User: How does a nanobody grip a mostly helical surface where greasy side chains lie among lysines and acidic residues? Covering nonpolar groups is favorable, but taking water away from a charge costs energy unless a new partner replaces it. My target is an HTH cro/C1-type domain-containing protein.

Target sequence: MDSKRSLAENLRKNIYDLGMTQATYAKEIGIPITTLQYAISGNGSVSLNTLDKIAYGAGIDPWELIRPSESK

Starting nanobody: QVQLQESGGGLVQPGGSLRLSCAASGFTIKDYAMYWVRQAPEKGLEWVSTIGGLGGITYYKDSVKGRFTVSRDNAKNTLYLQMNSLKPEDAAQYYCARLDFESDGDNYRGQGTQVTVSS

Modelled complex:
């Protein structure tokens, strides 16, 4: 059950690396600000459809957002 | 009403090039992140590339990085995917798409355009 942590970590890293506000990043990747805030909280349980939408907008392979608990 | 129409597919030899086009209507592409996905027969959708809405930052699946280039022409309201050094594994139906967060349904996408790579 690391997908919520992985999603939050990836999105926070992207925001940090790009030097954007959350509002600007939400617009860049094409998602509502409330959806972004829920996802980066680390406590958000997003649907698989929403996960795919976030991944496509952020340019992250959807598989990477639900990375297994132990990397091999 | 949001509509997307892909074109530019065809048959090419390995190592060849194609440029796919995605004509958009019902919205202004500069305001949205846009992406390309592809689907080979009996396979699921595979993300290929994204271009961001504000800054236009581009992202690519690792296997196409360096070979594919996503771009858009805001004056023509059209998204492009330039595909160079094509390989047999790139053969698929290619779709352009725009996120839809106004509903729980699927994102907006067109009917697709077929890319076939054979010697």
């Amino acid at each position: 059950m690391d997908s919520k942590r992985s999603l939050a970590e990836n999105l926070r890293k992207n925001i940090y690396d790009l030097g954007m506000t959350q509002a600007t990043y939400a617009k860049e990747i094409g998602i509502p600000i409330t959806t972004l805030q829920y996802a980066i909280s680390g406590n958000g349980s997003v649907s698989l459809n929403t996960l795919d939408k976030i991944a496509y907008g952020a340019g992250i392979d959807p598989w990477e957002l639900i990375r297994p608990s132990e990397s091999k | 009403q949001v509509q997307l129409q892909e074109s530019g597919g065809g048959l090419v030899q390995p190592g060849g090039s194609l440029r796919l086009s995605c004509a958009a209507s019902g919205f202004t592409i500069k305001d949205y992140a846009m992406y390309w996905v592809r689907q080979a027969p009996e396979k699921g959708l595979e993300w290929v590339s994204t271009i961001g809405g504000l800054g236009g930052i581009t992202y690519y699946k690792d296997s196409v990085k360096g070979r594919f280039t996503v771009s858009r022409d805001n004056a023509k309201n059209t998204l492009y995917l330039q595909m160079n050094s094509l390989k047999p594994e790139d053969a698929a139906q290619y779709y352009c798409a725009r996120l839809d967060f106004e509903s729980d349904g699927d994102n907006y996408r067109g009917q697709g355009t077929q890319v076939t790579v054979s010697s």

Advisor: It has to match both shape and polarity, and comparing each variant with the best design so far shows where each matters. All structures and binding effects here come from computer prediction, not laboratory measurement. Numbering runs sequentially along each chain, with no antibody scheme.

User: Binder Gly52 only grazes target Glu28, while Phe101 in CDR3 rests on target Ile31, Pro32 and Lys53. What do Gly52Asn and Phe101Thr do to affinity?

Advisor: They lower predicted affinity, so the starting design stays. No reliable pose emerges to show new contacts. Losing the ring may cost nonpolar contact, but either change could be responsible.

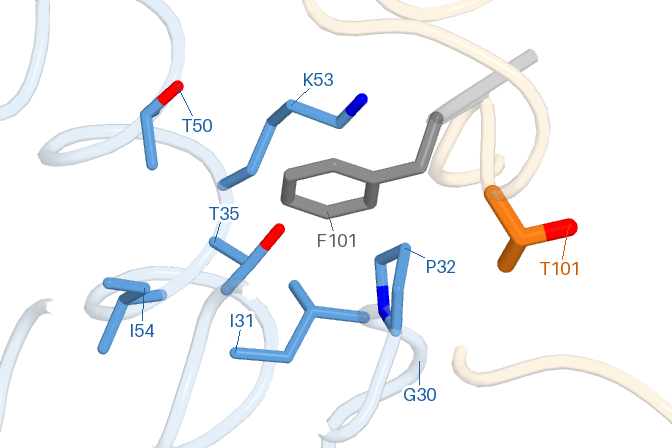
Phe101Thr, with the old side chain gray, the new one orange, and target residues including Ile31, Pro32 and Lys53 blue. Only one of the repeated predictions is pictured each time, with dashes for its possible hydrogen bonds; the text goes by what most predictions agree on, which may be fewer bonds.

User: Binder Ala33 in CDR1 touches target Ile29, and Ser103 in CDR3 has a backbone hydrogen bond with target Lys53. Rate Ala33Tyr with Ser103Tyr: helps, hurts, or neutral?

Advisor: Hurts badly in the prediction, and both are dropped. The model cannot place this binder with confidence. Two bulky rings replace small side chains, so crowding is a plausible cause.

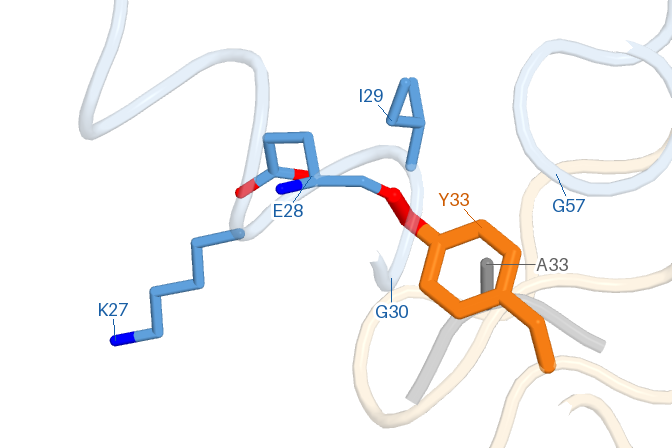
Ala33Tyr beside target Glu28, Ile29 and Gly57.

User: Binder Tyr35 in CDR1 lies against target Tyr56. How's binding affected by Tyr35Gln?

Advisor: Very negatively, as modelled, so tyrosine stays. The pose is uncertain, but this single change shows that the position matters. A flexible amide probably cannot replace a broad ring against the target's tyrosine.

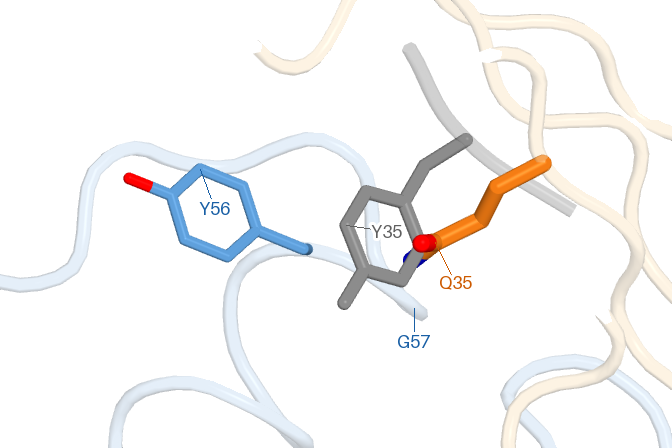
Tyr35Gln beside target Tyr56 and Gly57.

User: In the binder's CDR2, Gly53, Gly55 and Ile57 all make backbone hydrogen bonds to target Glu28, and Ile57 also touches target Leu18. What do Gly53Glu, Gly55Leu and Ile57Thr do to affinity?

Advisor: Nothing meaningful; predicted affinity holds steady, and the set is not adopted. The backbone bonds survive. Glu53 forms a salt bridge with target Lys27, Leu55 leans on Glu28, and Thr57 trades the Leu18 contact for another hydrogen bond to Glu28. Gains and losses may cancel.

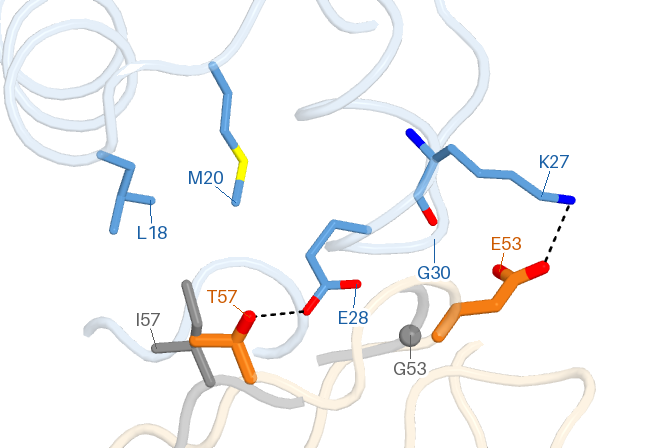
Gly53Glu and Ile57Thr with target Leu18, Lys27 and Glu28.

User: Binder Gly56 also bonds to target Glu28 through its backbone. Next to it Ile57 reaches target Leu18, while Phe101 covers target Ile31, Pro32 and Lys53. How do you rate Gly56Glu, Ile57Met and Phe101Trp?

Advisor: Neutral in the prediction, so the start remains the best design so far. Glu56 has no lasting contact, and Met57 touches Leu18 and Glu28. Binder positions 55 to 57 lose their backbone bonds to Glu28, though binder Tyr59 gains a hydrogen bond to it. Trp101 still covers Ile31 and Pro32 and bonds to the backbone of target Gly30, suggesting that another aromatic ring can fit.

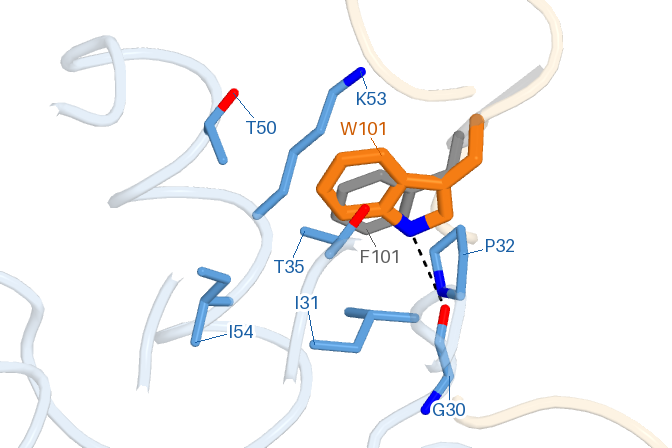
Phe101Trp with target Gly30, Ile31 and Pro32.

User: How's binding affected by Gly55Asp and Phe101Arg, replacing a glycine bonded to target Glu28 and the ring on target Ile31, Pro32 and Lys53?

Advisor: Negatively, by a large predicted margin, and neither is kept. With no trustworthy pose, the reason is conjecture: aspartate would bring a negative charge near Glu28, and arginine a positive one near Lys53.

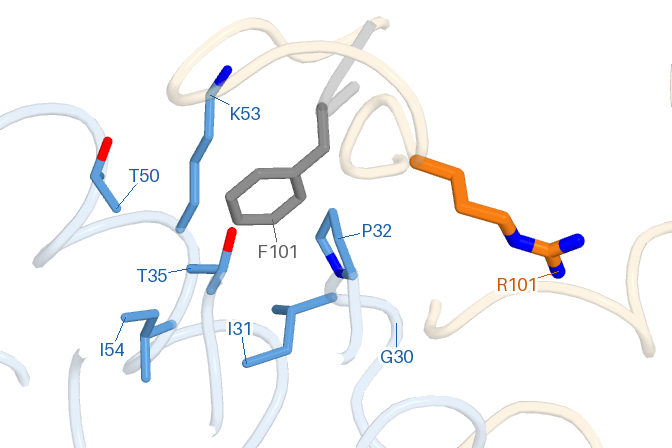
Phe101Arg, with the variant laid onto the earlier design's pose, near target Ile31, Pro32 and Lys53.

User: Binder Leu54 touches target Lys27. Backbone hydrogen bonds link Leu54 and Gly56 to target Glu28, and binder Asp100 to target Lys53. What do Leu54Phe, Gly56Ala and Asp100Gly do to affinity?

Advisor: They lower computed affinity and are set aside. The binder's placement is unresolved. Removing a glycine from one loop and adding one to another could alter the shapes both prefer.

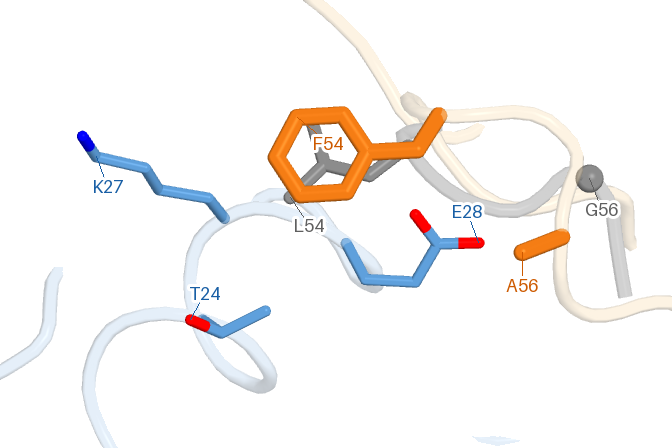
Leu54Phe and Gly56Ala near target Thr24, Lys27 and Glu28.

User: Binder Gly55 offers target Glu28 just a backbone hydrogen bond. Rate Gly55Leu alone: helps, hurts, or neutral?

Advisor: Helps, according to the prediction, and this becomes the best design so far. Leu55 keeps the bond and settles against target Met20 and Glu28. It probably covers nonpolar surface that glycine leaves open, a benefit that its companion changes may mask in the earlier neutral variant.

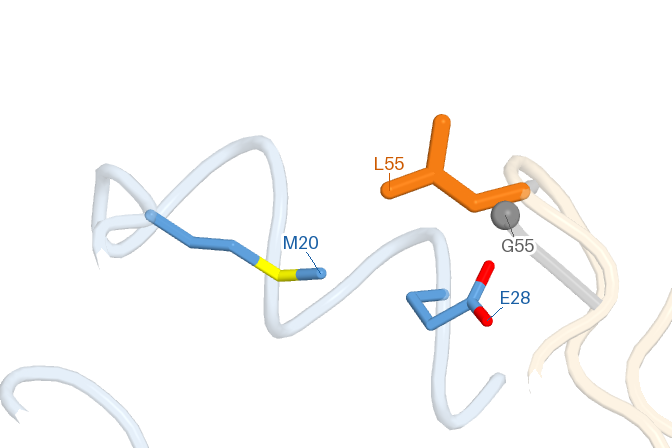
Gly55Leu beside target Met20 and Glu28.

User: On that design, binder Gly56 and Asp100 have backbone bonds with target Glu28 and Lys53 respectively, and Phe101 sits on target Ile31, Pro32 and Lys53. How's binding affected by Gly56Lys, Asp100Glu and Phe101Glu?

Advisor: Negatively in the model, so none carries forward. Lys56 and Glu100 only brush the former partners, and Glu101 leaves the ring's patch for a salt bridge with target Lys27. That ion pair apparently cannot repay the lost packing and hydrogen bonds.

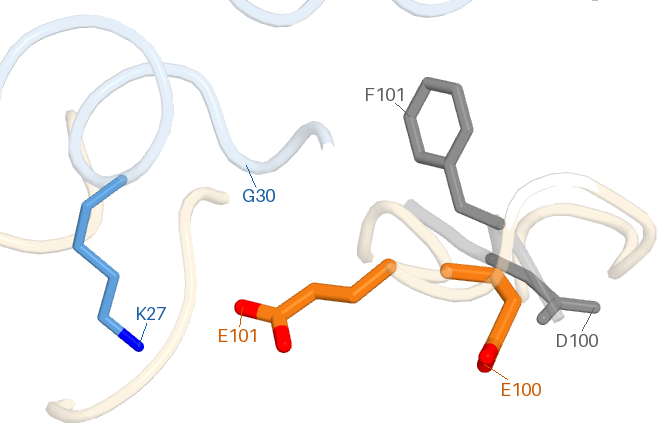
Phe101Glu and Asp100Glu, with the old binder laid onto the new pose, near target Lys27 and Gly30.

User: Binder Ala33 touches target Ile29, and Leu99 in CDR3 touches target Gly30 and Lys53. What do Ala33Val and Leu99Ile do to affinity?

Advisor: They raise predicted affinity, and both join Leu55 in the best design so far. Each keeps the same partners, while binder Phe101 gains contact with target Thr50. Side chains branched close to the backbone may fit more snugly or steady the loops, though neither change can be credited separately.

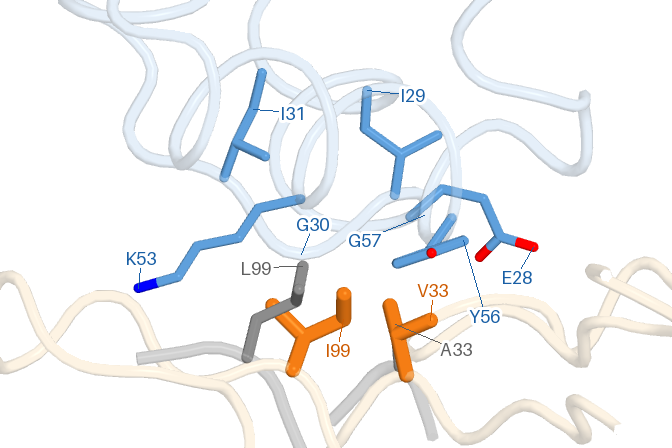
Leu99Ile and Ala33Val with target Ile29, Gly30 and Lys53.

User: Binder Leu55 now lies against target Glu28 and bonds to it through the backbone. Does Leu55Gly help, hurt, or make no difference?

Advisor: It hurts predicted binding, so leucine stays. Gly55 keeps its own bond, but binder Gly56 and Ile57 lose theirs to Glu28, and Ile99 loses touch with target Lys53. This suggests that the side chain at 55 also helps hold the loop in shape.

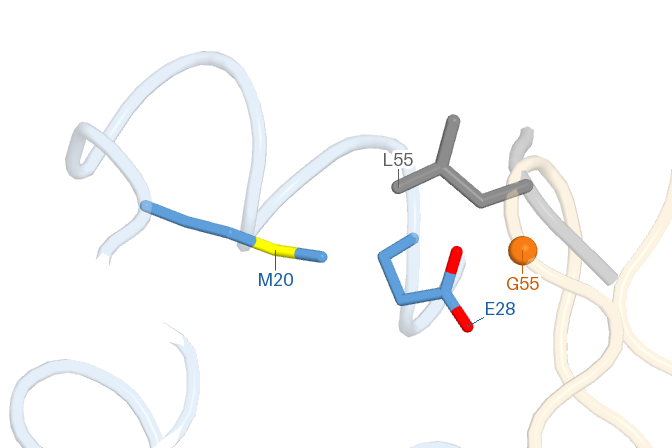
Leu55Gly beside target Met20 and Glu28.

User: Binder Gly53 bonds backbone to backbone with target Glu28, which binder Ile57 both touches and bonds to. How's binding affected by Gly53Pro and Ile57Leu?

Advisor: Negatively, as computed, and the pair is dropped. Pro53 touches Glu28 without the bond, and Leu57 only skims target Leu18, Met20 and Glu28. Binder Leu55 stops pressing on Glu28, and Gly56 loses its bond. Proline lacks an amide hydrogen and restricts the backbone, so it may disrupt this network, though Leu57 could contribute.

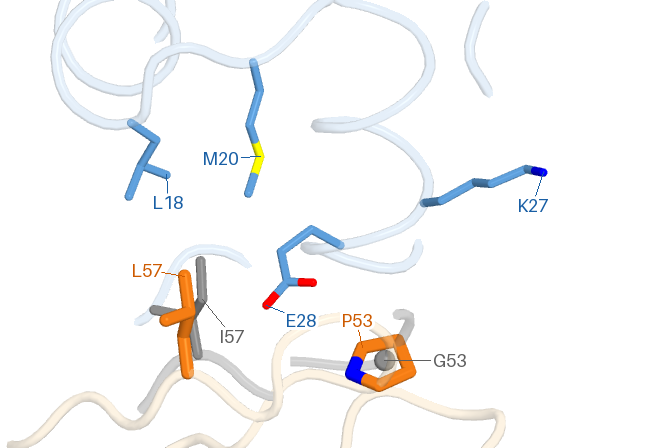
Ile57Leu and Gly53Pro with target Leu18, Met20 and Glu28.

User: What does Gly53Arg alone do to affinity, at that same glycine bonded to the backbone of target Glu28?

Advisor: It lowers modelled affinity, so glycine stays. Arg53 keeps the bond, touches target Lys27 and Glu28, and adds a hydrogen bond to the Lys27 backbone, but the side chain of binder Leu55 comes off Glu28. That loss, or positive charge beside Lys27, may outweigh the added contacts.

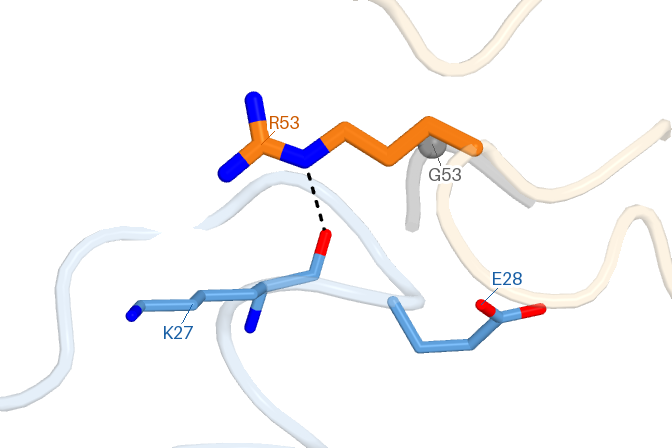
Gly53Arg beside target Lys27 and Glu28.

User: Binder Tyr35 rests on target Tyr56, and Leu54 lies along target Lys27 and Glu28, with a backbone bond to the latter. Rate Tyr35Phe with Leu54His.

Advisor: Hurts greatly in the prediction, and neither is kept. Both new residues retain the old partners, and binder Asp104 loses a backbone bond with target Asn49. These contacts don't explain so large a drop. The tyrosine hydroxyl, the leucine's nonpolar character, or both may matter.

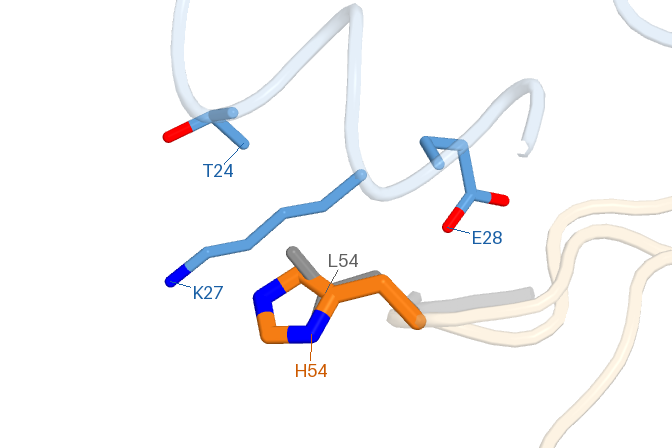
Leu54His near target Thr24, Lys27 and Glu28.

User: Binder Phe101 now spans target Ile31, Pro32, Thr35, Thr50 and Lys53, with Leu54 still on target Lys27 and Glu28. How's binding affected by Leu54Thr and Phe101Leu?

Advisor: Very negatively, the model predicts, so both are discarded. Thr54 retains only the backbone bond to Glu28, and Leu101 reaches just target Gly30 and Ile31. The smaller side chains probably leave too much surface uncovered.

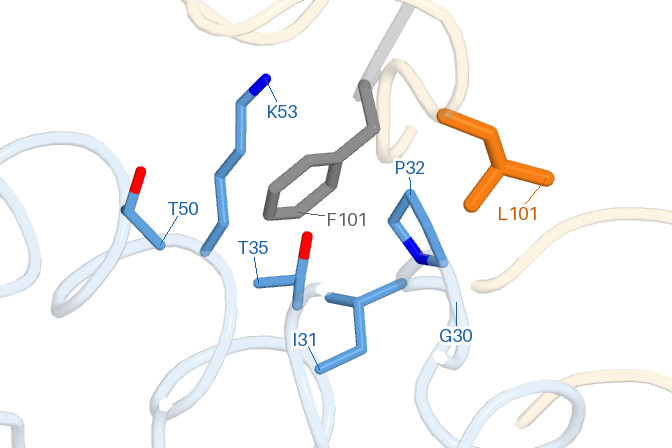
Phe101Leu with target Gly30, Ile31, Pro32 and Thr50.

User: Binder Leu55 touches and bonds to target Glu28, while Ser103 and Asp104 have backbone bonds with target Lys53 and Asn49 respectively. What do Leu55Ile, Ser103Asp and Asp104Ser do to affinity?

Advisor: They raise expected affinity, and all three enter the best design so far. Ile55 keeps the bond and touches target Met20, while Asp103 and Ser104 make no persistent contact. Binder Val33, Ile57 and Phe101 gain target Gly57, Leu18 and Ile54 respectively, and Ile99 leaves Lys53. The interface seems to resettle toward nonpolar packing, but which change drives this is unclear.

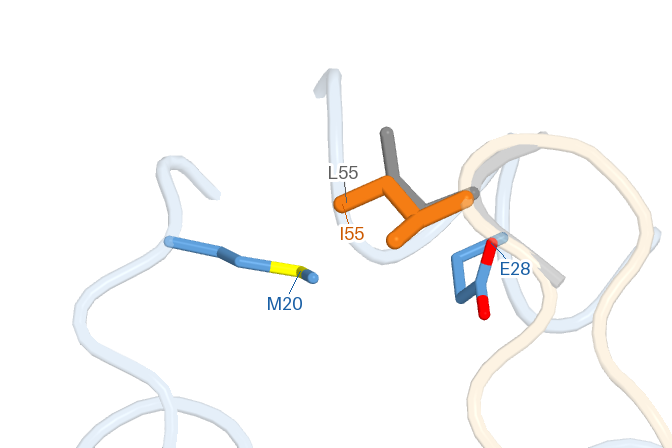
Leu55Ile beside target Met20 and Glu28.

User: Binder Gly53 and Ile57 have backbone bonds to target Glu28, Ile57 touches target Leu18 and Glu28, and Ile99 now sits on target Tyr56 and Gly57. Rate Gly53Ala, Ile57Arg and Ile99Leu: helps, hurts, or neutral?

Advisor: Hurts severely, as predicted, and none is adopted. Ala53 and Arg57 keep the backbone bonds, and Arg57 still reaches Leu18, but Leu99 shifts to target Gly30 and Lys53. Binder Val33 and Thr50 lose target Gly57, and Phe101 loses target Ile54. Looser central packing is a likely cause, though no single change can be blamed.

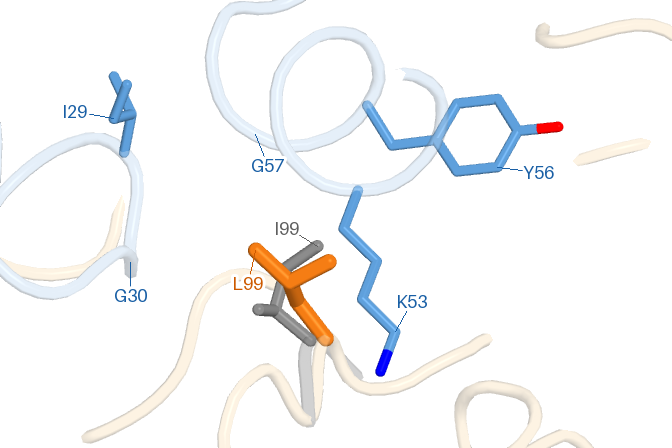
Ile99Leu with target Gly30, Lys53, Tyr56 and Gly57.

User: Which design is best overall?

Advisor: The one carrying Ala33Val, Gly55Ile, Leu99Ile, Ser103Asp and Asp104Ser relative to the start. It is predicted to bind far better, with a confidently modelled interface.

Its sequence: QVQLQESGGGLVQPGGSLRLSCAASGFTIKDYVMYWVRQAPEKGLEWVSTIGGLIGITYYKDSVKGRFTVSRDNAKNTLYLQMNSLKPEDAAQYYCARIDFEDSGDNYRGQGTQVTVSS

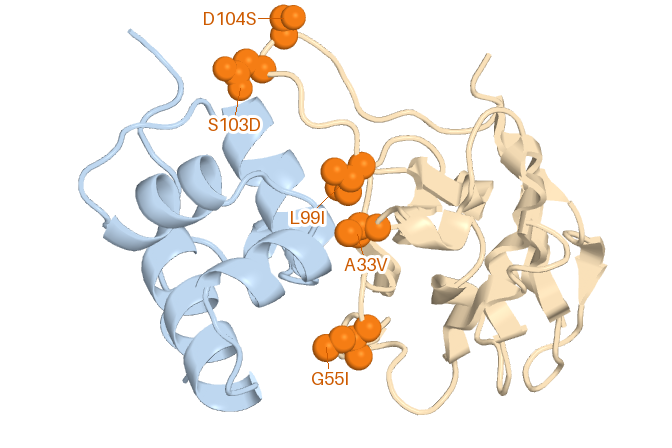
The whole final complex, with the target pale blue, the binder pale orange, and side chains that differ from the start as orange spheres.

User: So what does this target want from a binder?

Advisor: The predictions favor a CDR2 whose backbone, from positions 53 to 57, hydrogen bonds to target Glu28, with aliphatic side chains around it: Leu54 on target Lys27, leucine or isoleucine at 55 near target Met20, and Ile57 on target Leu18. Glycine suits binder position 53, although glutamate is tolerated in one combination.

In the center, they favor binder Tyr35 against target Tyr56, with the branched pair Val33 and Ile99 around target Gly57. Binder position 101 appears to need a large aromatic ring over target Ile31 and Pro32, though it never changes alone. Binder Trp47, Thr50 and Tyr59 add contacts, and Lys61 forms a salt bridge with target Asp61, but no variant tests them.

The predictions argue against glutamine at 35, arginine at 53 and glycine at 55. Less directly, they disfavor proline at 53, replacing Leu54, and a smaller or charged residue at 101. Overall, they favor close nonpolar packing around the backbone bonds to target Glu28 over extra salt bridges.